# Minibinder variants against a *Paenibacillus* HEPN domain-containing protein

The target is a HEPN domain-containing protein from *Paenibacillus*.

Target sequence: MSKIANIITAEERTMIRDYILLPHLQSMVQKSLDDIEYSTNILKRLYLMAGQRILDQIIKDSRNLKRELKQRDIRILEIKYEDFVINHHYHCRGYQDVFGITRDAMKSEISLKLSQYISELARYLKGQL

Starting binder sequence: DDKMRKQIPILFKGLGELMHEAAQALEARKNGESGEIIEKAKENVRAAYDNFEELKEEEIAAQ

In silico complex, binder last:
């Protein structure tokens, strides 16, 4: 009988990936808000309100993911950036392992996540009525 | 990432317009405006939502 090499569930793998990507998405959204703030667009206050709602949700999800990972005894130990792969060393329930993702896959996941946040806000606003 | 950096402001503009219409509709309901005024505000929200969904599909489909 061999031991299962995969010590985390698929759900936990997704949680780790999301926890890692959300700071990058947060930075990109914040940068966009800063650019809009410095613009001369007469409607910028309205656009800043929309972007701030997205930013708030990202921050909330990051906080929730940190709590959930802690409850599962999962800690990110270090992140090693190599040419084409980002390797995340983590501790999980007495074991240590590595979660790797290519830089291109990370960019795709960030874009997908942004689209999800935007769609969720749009559906929420429609549903309020 | 260069594509996403350009897409973010466009999508935020569409979301901002939707938020504006939603706020107007919610304010009308809170203030007890007539049913006719509330229904018009809801139509404006629906139109803004449809416009945003079309904008989002155009931005994503361009990939």

All structures and outcomes here are computed rather than measured, and real binding may differ.

## p.Phe12Asp

The p.Phe12Asp design is predicted to bind more weakly than the starting binder, which remains the baseline. Phe12, in the binder's first helix, lies against target Val29, Leu33 and Gly51. The aspartate variant cannot be placed reliably, probably because a short, charged side chain suits this nonpolar patch poorly.

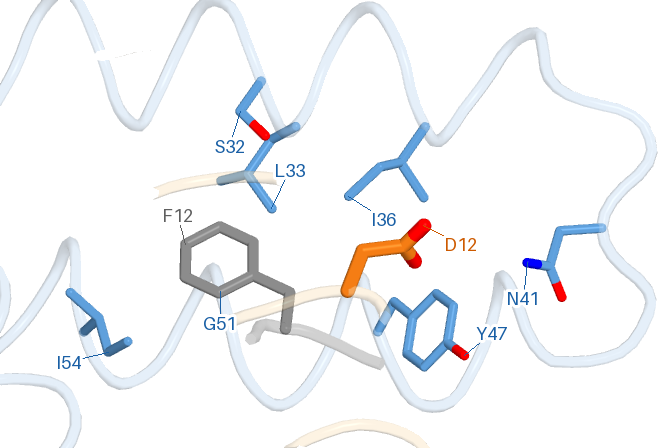
Mutation p.Phe12Asp, with the old side chain gray, the new one orange, and target residues including Leu33, Gly51 and Ile54 blue. Only one of the repeated predictions is pictured each time, with dashes for its possible hydrogen bonds; the text goes by what most predictions agree on, which may be fewer bonds.

## p.Leu15Val

With p.Leu15Val, predicted affinity is about the same, and the baseline stands. Leu15, in the first helix, contacts target Ala50, Ile54, Ile118, Leu121 and Ala122, whereas valine reaches only Ile118 and Leu121. Binder Leu26 also loses target Gln128, but binder Phe12 gains target Ile118, which may partly compensate.

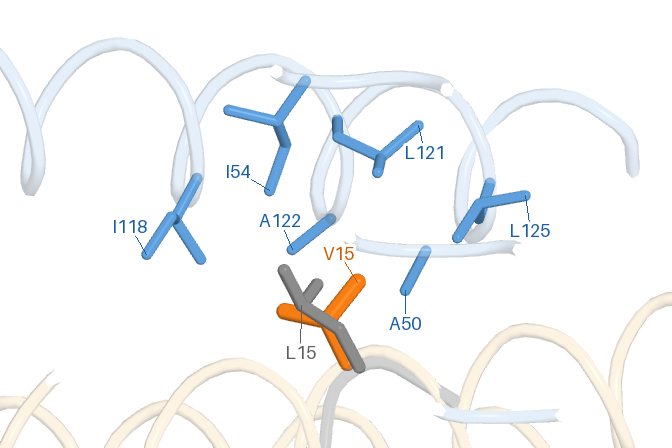
Mutation p.Leu15Val among target Ala50, Ile54, Ile118 and Leu121.

## p.Tyr49Gln

The p.Tyr49Gln mutation is expected to reduce affinity and is not kept. Tyr49, in the binder's second helix, rests on target Ala122, Arg123 and Lys126. With glutamine the binding mode is uncertain, suggesting that the ring's broad surface matters here.

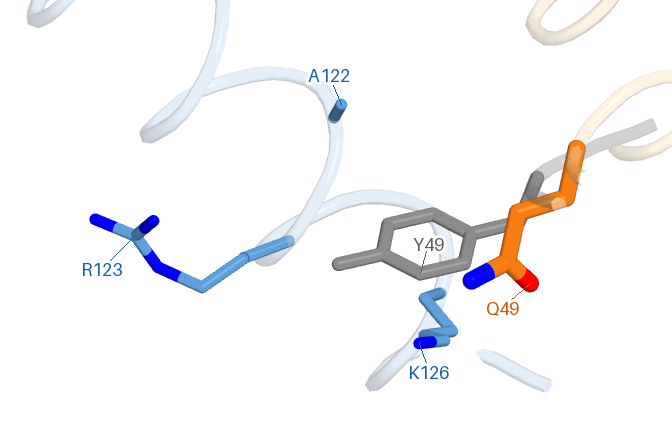
Mutation p.Tyr49Gln beside target Ala122, Arg123 and Lys126.

## p.Leu15Tyr

The p.Leu15Tyr design underperforms the baseline in silico, so leucine stays. No dependable complex emerges. The hydrophobic site around target Ile54, Ile118 and Leu121 accepts leucine or valine but may lack room for a large ring with a polar tip.

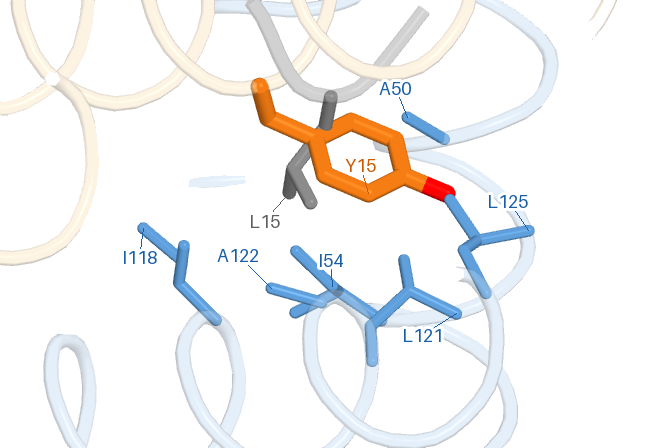
Mutation p.Leu15Tyr among target Ile54, Ile118, Leu121 and Ala122.

## p.Met4Asn

By the model, p.Met4Asn makes the binder less likely to bind, and it is set aside. Met4, early in the first helix, nestles against target Met28, Ile110 and Ser111. Asparagine leaves the docking unresolved, plausibly because it is too short and polar for this largely hydrophobic surface.

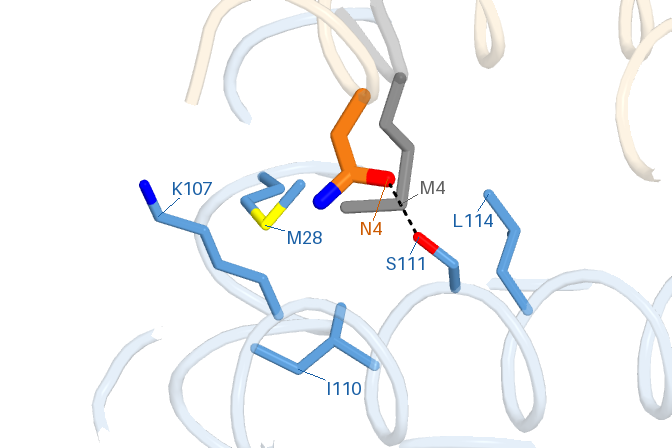
Mutation p.Met4Asn near target Met28, Ile110 and Ser111.

## p.Lys42Met

Weaker binding is predicted for p.Lys42Met, which is dropped. Lys42, in the second helix, only grazes target Leu129, yet the methionine variant has no well-defined placement. So marginal a contact does not explain the loss.

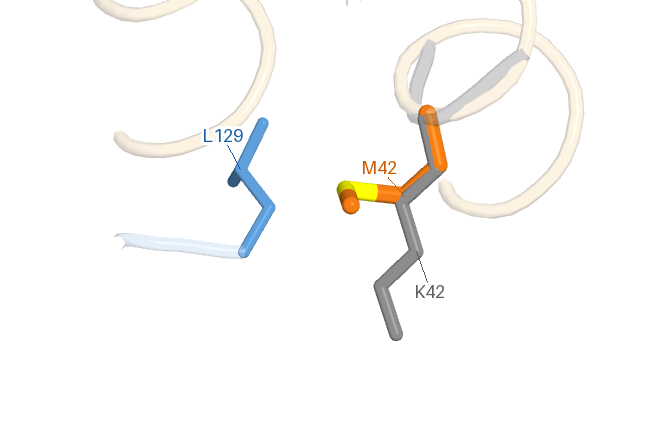
Mutation p.Lys42Met, overlaid on the baseline pose near target Leu129.

## p.Lys13Tyr

The p.Lys13Tyr design underperforms in silico and is not adopted. Lys13, in the first helix, leans on target Tyr47. Although tyrosine could in principle stack against that ring, its contacts cannot be assigned with confidence, and the cause of the decline is unclear.

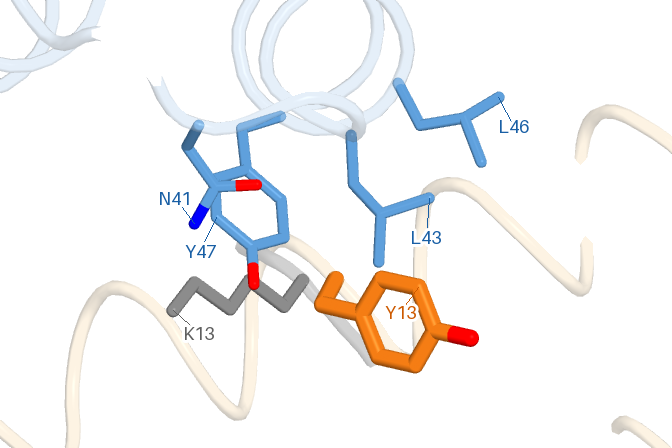
Mutation p.Lys13Tyr beside target Leu43, Leu46 and Tyr47.

## p.Ala25Leu

The p.Ala25Leu design is predicted to bind more tightly and becomes the baseline. Both side chains, late in the first helix, touch target Leu129, but leucine probably covers more of this hydrophobic loop residue. Binder Lys42 now meets Leu129 too, and binder Phe12 gains target Ile118, while binder Leu26 loses target Gln128 and Leu129.

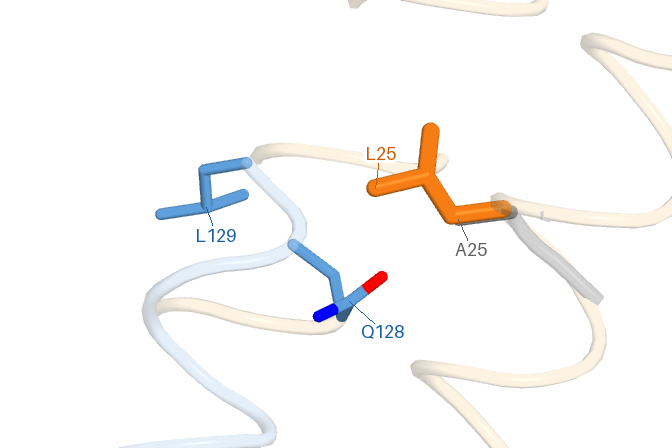
Mutation p.Ala25Leu next to target Gln128 and Leu129.

## p.His20Ala

Adding p.His20Ala leaves expected affinity essentially unchanged, and histidine is retained. His20, in the first helix, sits against target Leu46, which alanine scarcely reaches. That contact appears to contribute little.

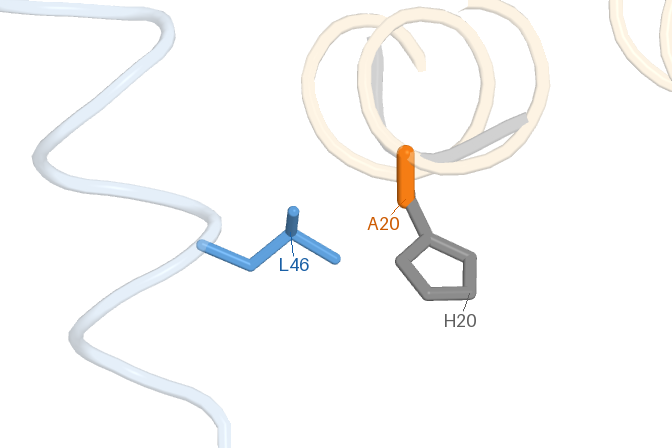
Mutation p.His20Ala beside target Leu46.

## p.Met4Ser

The p.Met4Ser mutation is expected to reduce affinity and is discarded. In the current baseline, binder Met4 contacts target Met28, Ile110, Ser111 and Leu114, while serine keeps only Met28. As with asparagine, the loss suggests that a long nonpolar side chain is needed to span this site.

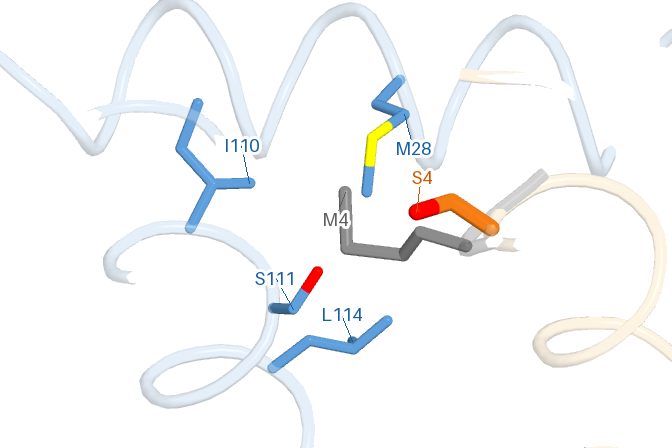
Mutation p.Met4Ser among target Met28, Ile110, Ser111 and Leu114.

## p.Arg29Trp

The p.Arg29Trp design is far less likely to bind, by the model, so arginine stays. Arg29, late in the first helix, hydrogen-bonds to the backbone of target Gln128 and Leu129. Tryptophan yields no trustworthy arrangement, and its rigid ring presumably cannot reproduce the bonds of arginine's long, donor-rich side chain.

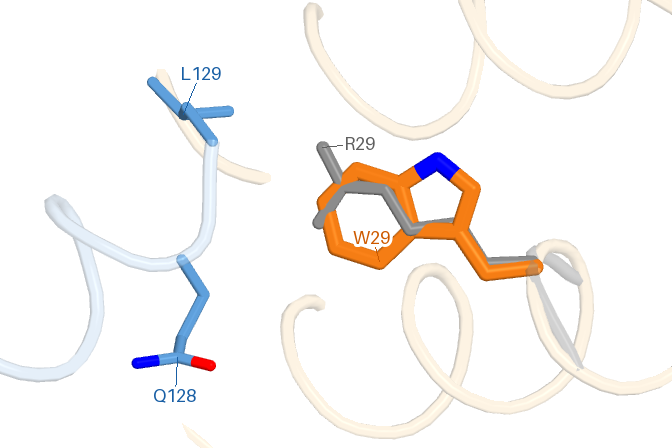
Mutation p.Arg29Trp, overlaid on the baseline pose near target Gln128 and Leu129.

## p.His20Arg

In silico, p.His20Arg performs on a par with the baseline, which is kept. Arginine preserves histidine's contact with target Leu46. Together with the alanine result, this points to a position tolerant of both size and positive charge.

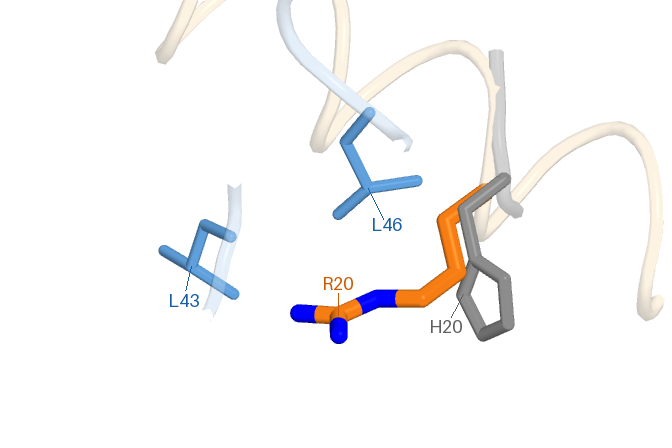
Mutation p.His20Arg near target Leu43 and Leu46.

## p.Phe12Trp

Much weaker binding is predicted for p.Phe12Trp, and it is rejected. Binder Phe12 now fits among target Val29, Leu33, Gly51, Ile54 and Ile118, whereas the tryptophan variant cannot be positioned with any certainty. Since aspartate also fares poorly, the pocket seems to require both hydrophobicity and a size close to phenylalanine's.

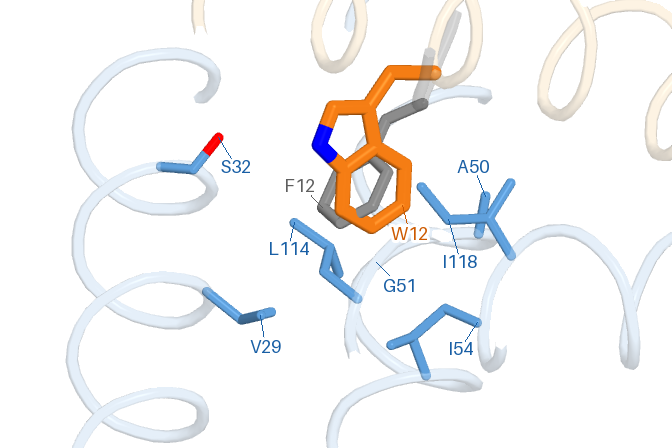
Mutation p.Phe12Trp among target Val29, Gly51, Ile54 and Ile118.

## p.Tyr49Arg

The p.Tyr49Arg design underperforms by a wide margin in silico, and tyrosine remains. The baseline ring lies on target Ala122 and Lys126, while arginine leaves the complex ill-defined. Like glutamine, it removes the aromatic surface, and it may also be repelled by target Arg123 and Lys126.

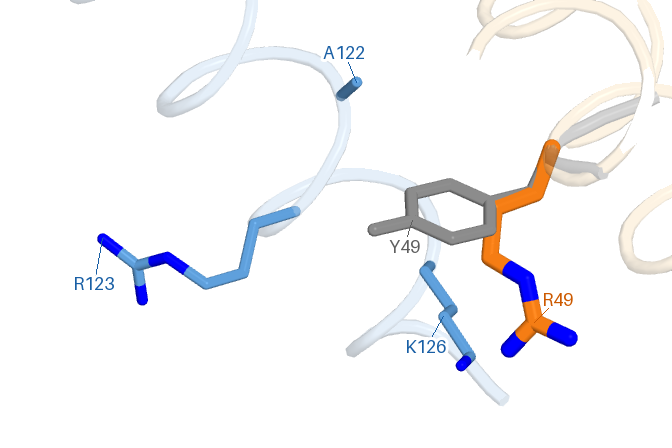
Mutation p.Tyr49Arg, overlaid on the baseline pose beside target Ala122, Arg123 and Lys126.

## p.Glu59Phe

The p.Glu59Phe mutation is expected to enhance affinity greatly and joins the baseline. Glu59, late in the second helix, has no consistent partner, whereas phenylalanine settles against target Ser111 and Leu114, probably burying more nonpolar surface. Binder Met4 gives up Leu114. Binder Arg5 gains a contact with target Lys31, a backbone hydrogen bond with Ser32 and a salt bridge with Asp35, which may add to the effect.

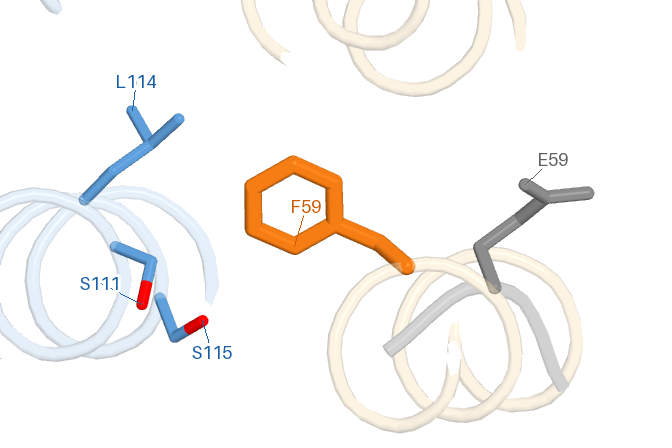
Mutation p.Glu59Phe beside target Ser111, Leu114 and Ser115.

## p.Lys56Asn

By the model, the p.Lys56Asn design is about as likely to bind as the baseline and does not replace it. Lys56, in the second helix, hydrogen-bonds to target Ser119. Asparagine bonds to both Ser115 and Ser119, and binder Phe52 also picks up Ser119. The extra hydrogen bond may merely replace one with water.

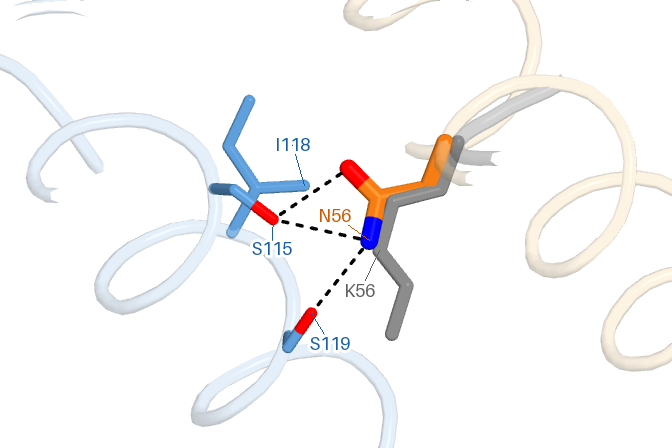
Mutation p.Lys56Asn near target Ser115, Ile118 and Ser119.

## p.Ile8Gln

With p.Ile8Gln, the binder is predicted to bind far more weakly, so isoleucine is kept. Ile8, in the first helix, tucks against target Met28, Ser32 and Leu114. Glutamine gives no reliable binding geometry, possibly because burying its amide in this mostly nonpolar site is costly.

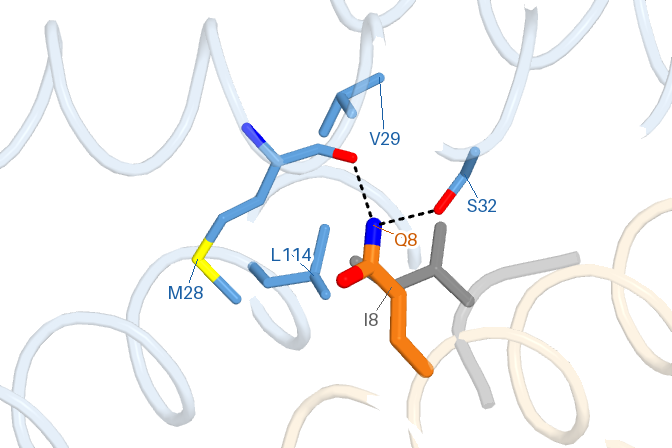
Mutation p.Ile8Gln among target Met28, Val29, Ser32 and Leu114.

## p.Phe52Leu

The p.Phe52Leu design outperforms the baseline in silico and takes its place. Phe52, in the second helix, touches target Ile118 and Ala122. Leucine retains only Ile118, and binder Leu15 also loses Ala122. However, binder Met4, Lys56 and Ile60 gain target Lys107, Ile118 and Ser111, respectively, so the smaller side chain may let the helices seat more closely.

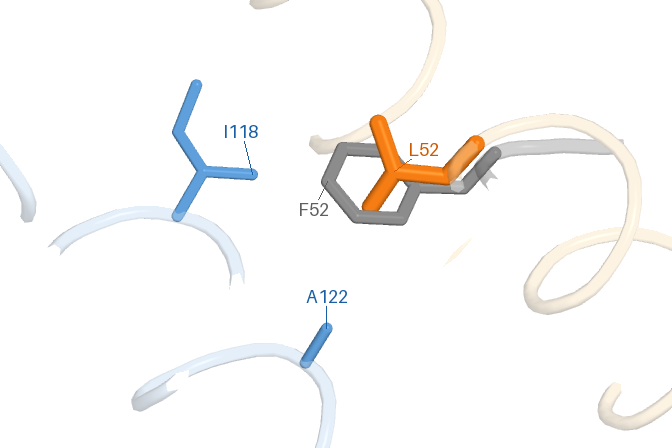
Mutation p.Phe52Leu beside target Ile118 and Ala122.

## p.Glu17Leu

Little change in affinity is expected from p.Glu17Leu, which is not carried forward. Glu17, in the first helix, just brushes target Leu46 and Tyr47, and leucine only skims Leu46. The position seems too peripheral to reward hydrophobicity. Binder Asp1 loses its salt bridge with target Lys107, with no evident net cost.

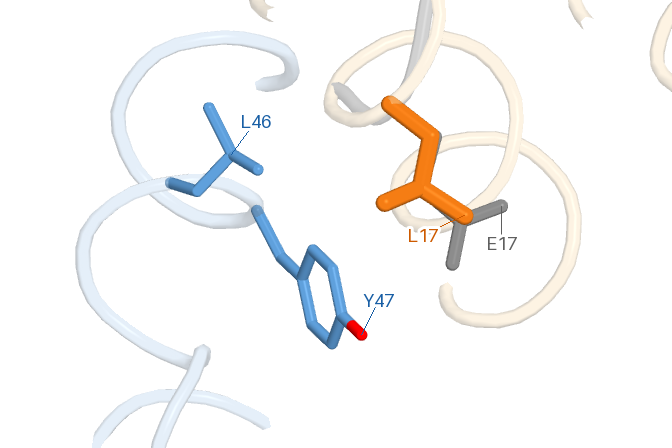
Mutation p.Glu17Leu near target Leu46 and Tyr47.

## Final design and interface preferences

The best design combines p.Ala25Leu, p.Phe52Leu and p.Glu59Phe. It far outperforms the starting binder in silico, and its interface is predicted with confidence.

Final binder sequence: DDKMRKQIPILFKGLGELMHEAAQLLEARKNGESGEIIEKAKENVRAAYDNLEELKEEFIAAQ

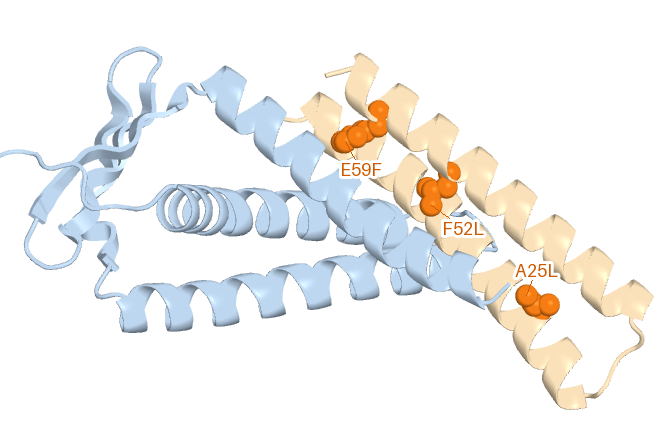
The final complex, with the target pale blue, the binder pale orange, and side chains that differ from the start as orange spheres.

The predictions favor a hydrophobic face on the binder's first helix, sized to the target: a long nonpolar side chain at Met4, an aliphatic one at Ile8, phenylalanine at position 12, and leucine or valine at 15. Near target Gln128 and Leu129, they favor leucine over alanine at binder position 25 and arginine at 29 for its hydrogen bonds to the backbone.

On the second helix, the model prefers tyrosine at 49 against target Ala122 and Lys126, leucine over phenylalanine at 52 against target Ile118, and phenylalanine at 59 against target Ser111 and Leu114. Binder position 56 accepts lysine or asparagine as a partner for target Ser119, and positions 17 and 20 tolerate the mutations tested.

The predictions argue against polar replacements at binder positions 4, 8 and 12, bulkier rings at 12, 15 and 29, and glutamine or arginine at 49. They also disfavor tyrosine at 13 and methionine at 42, for reasons the contacts leave open.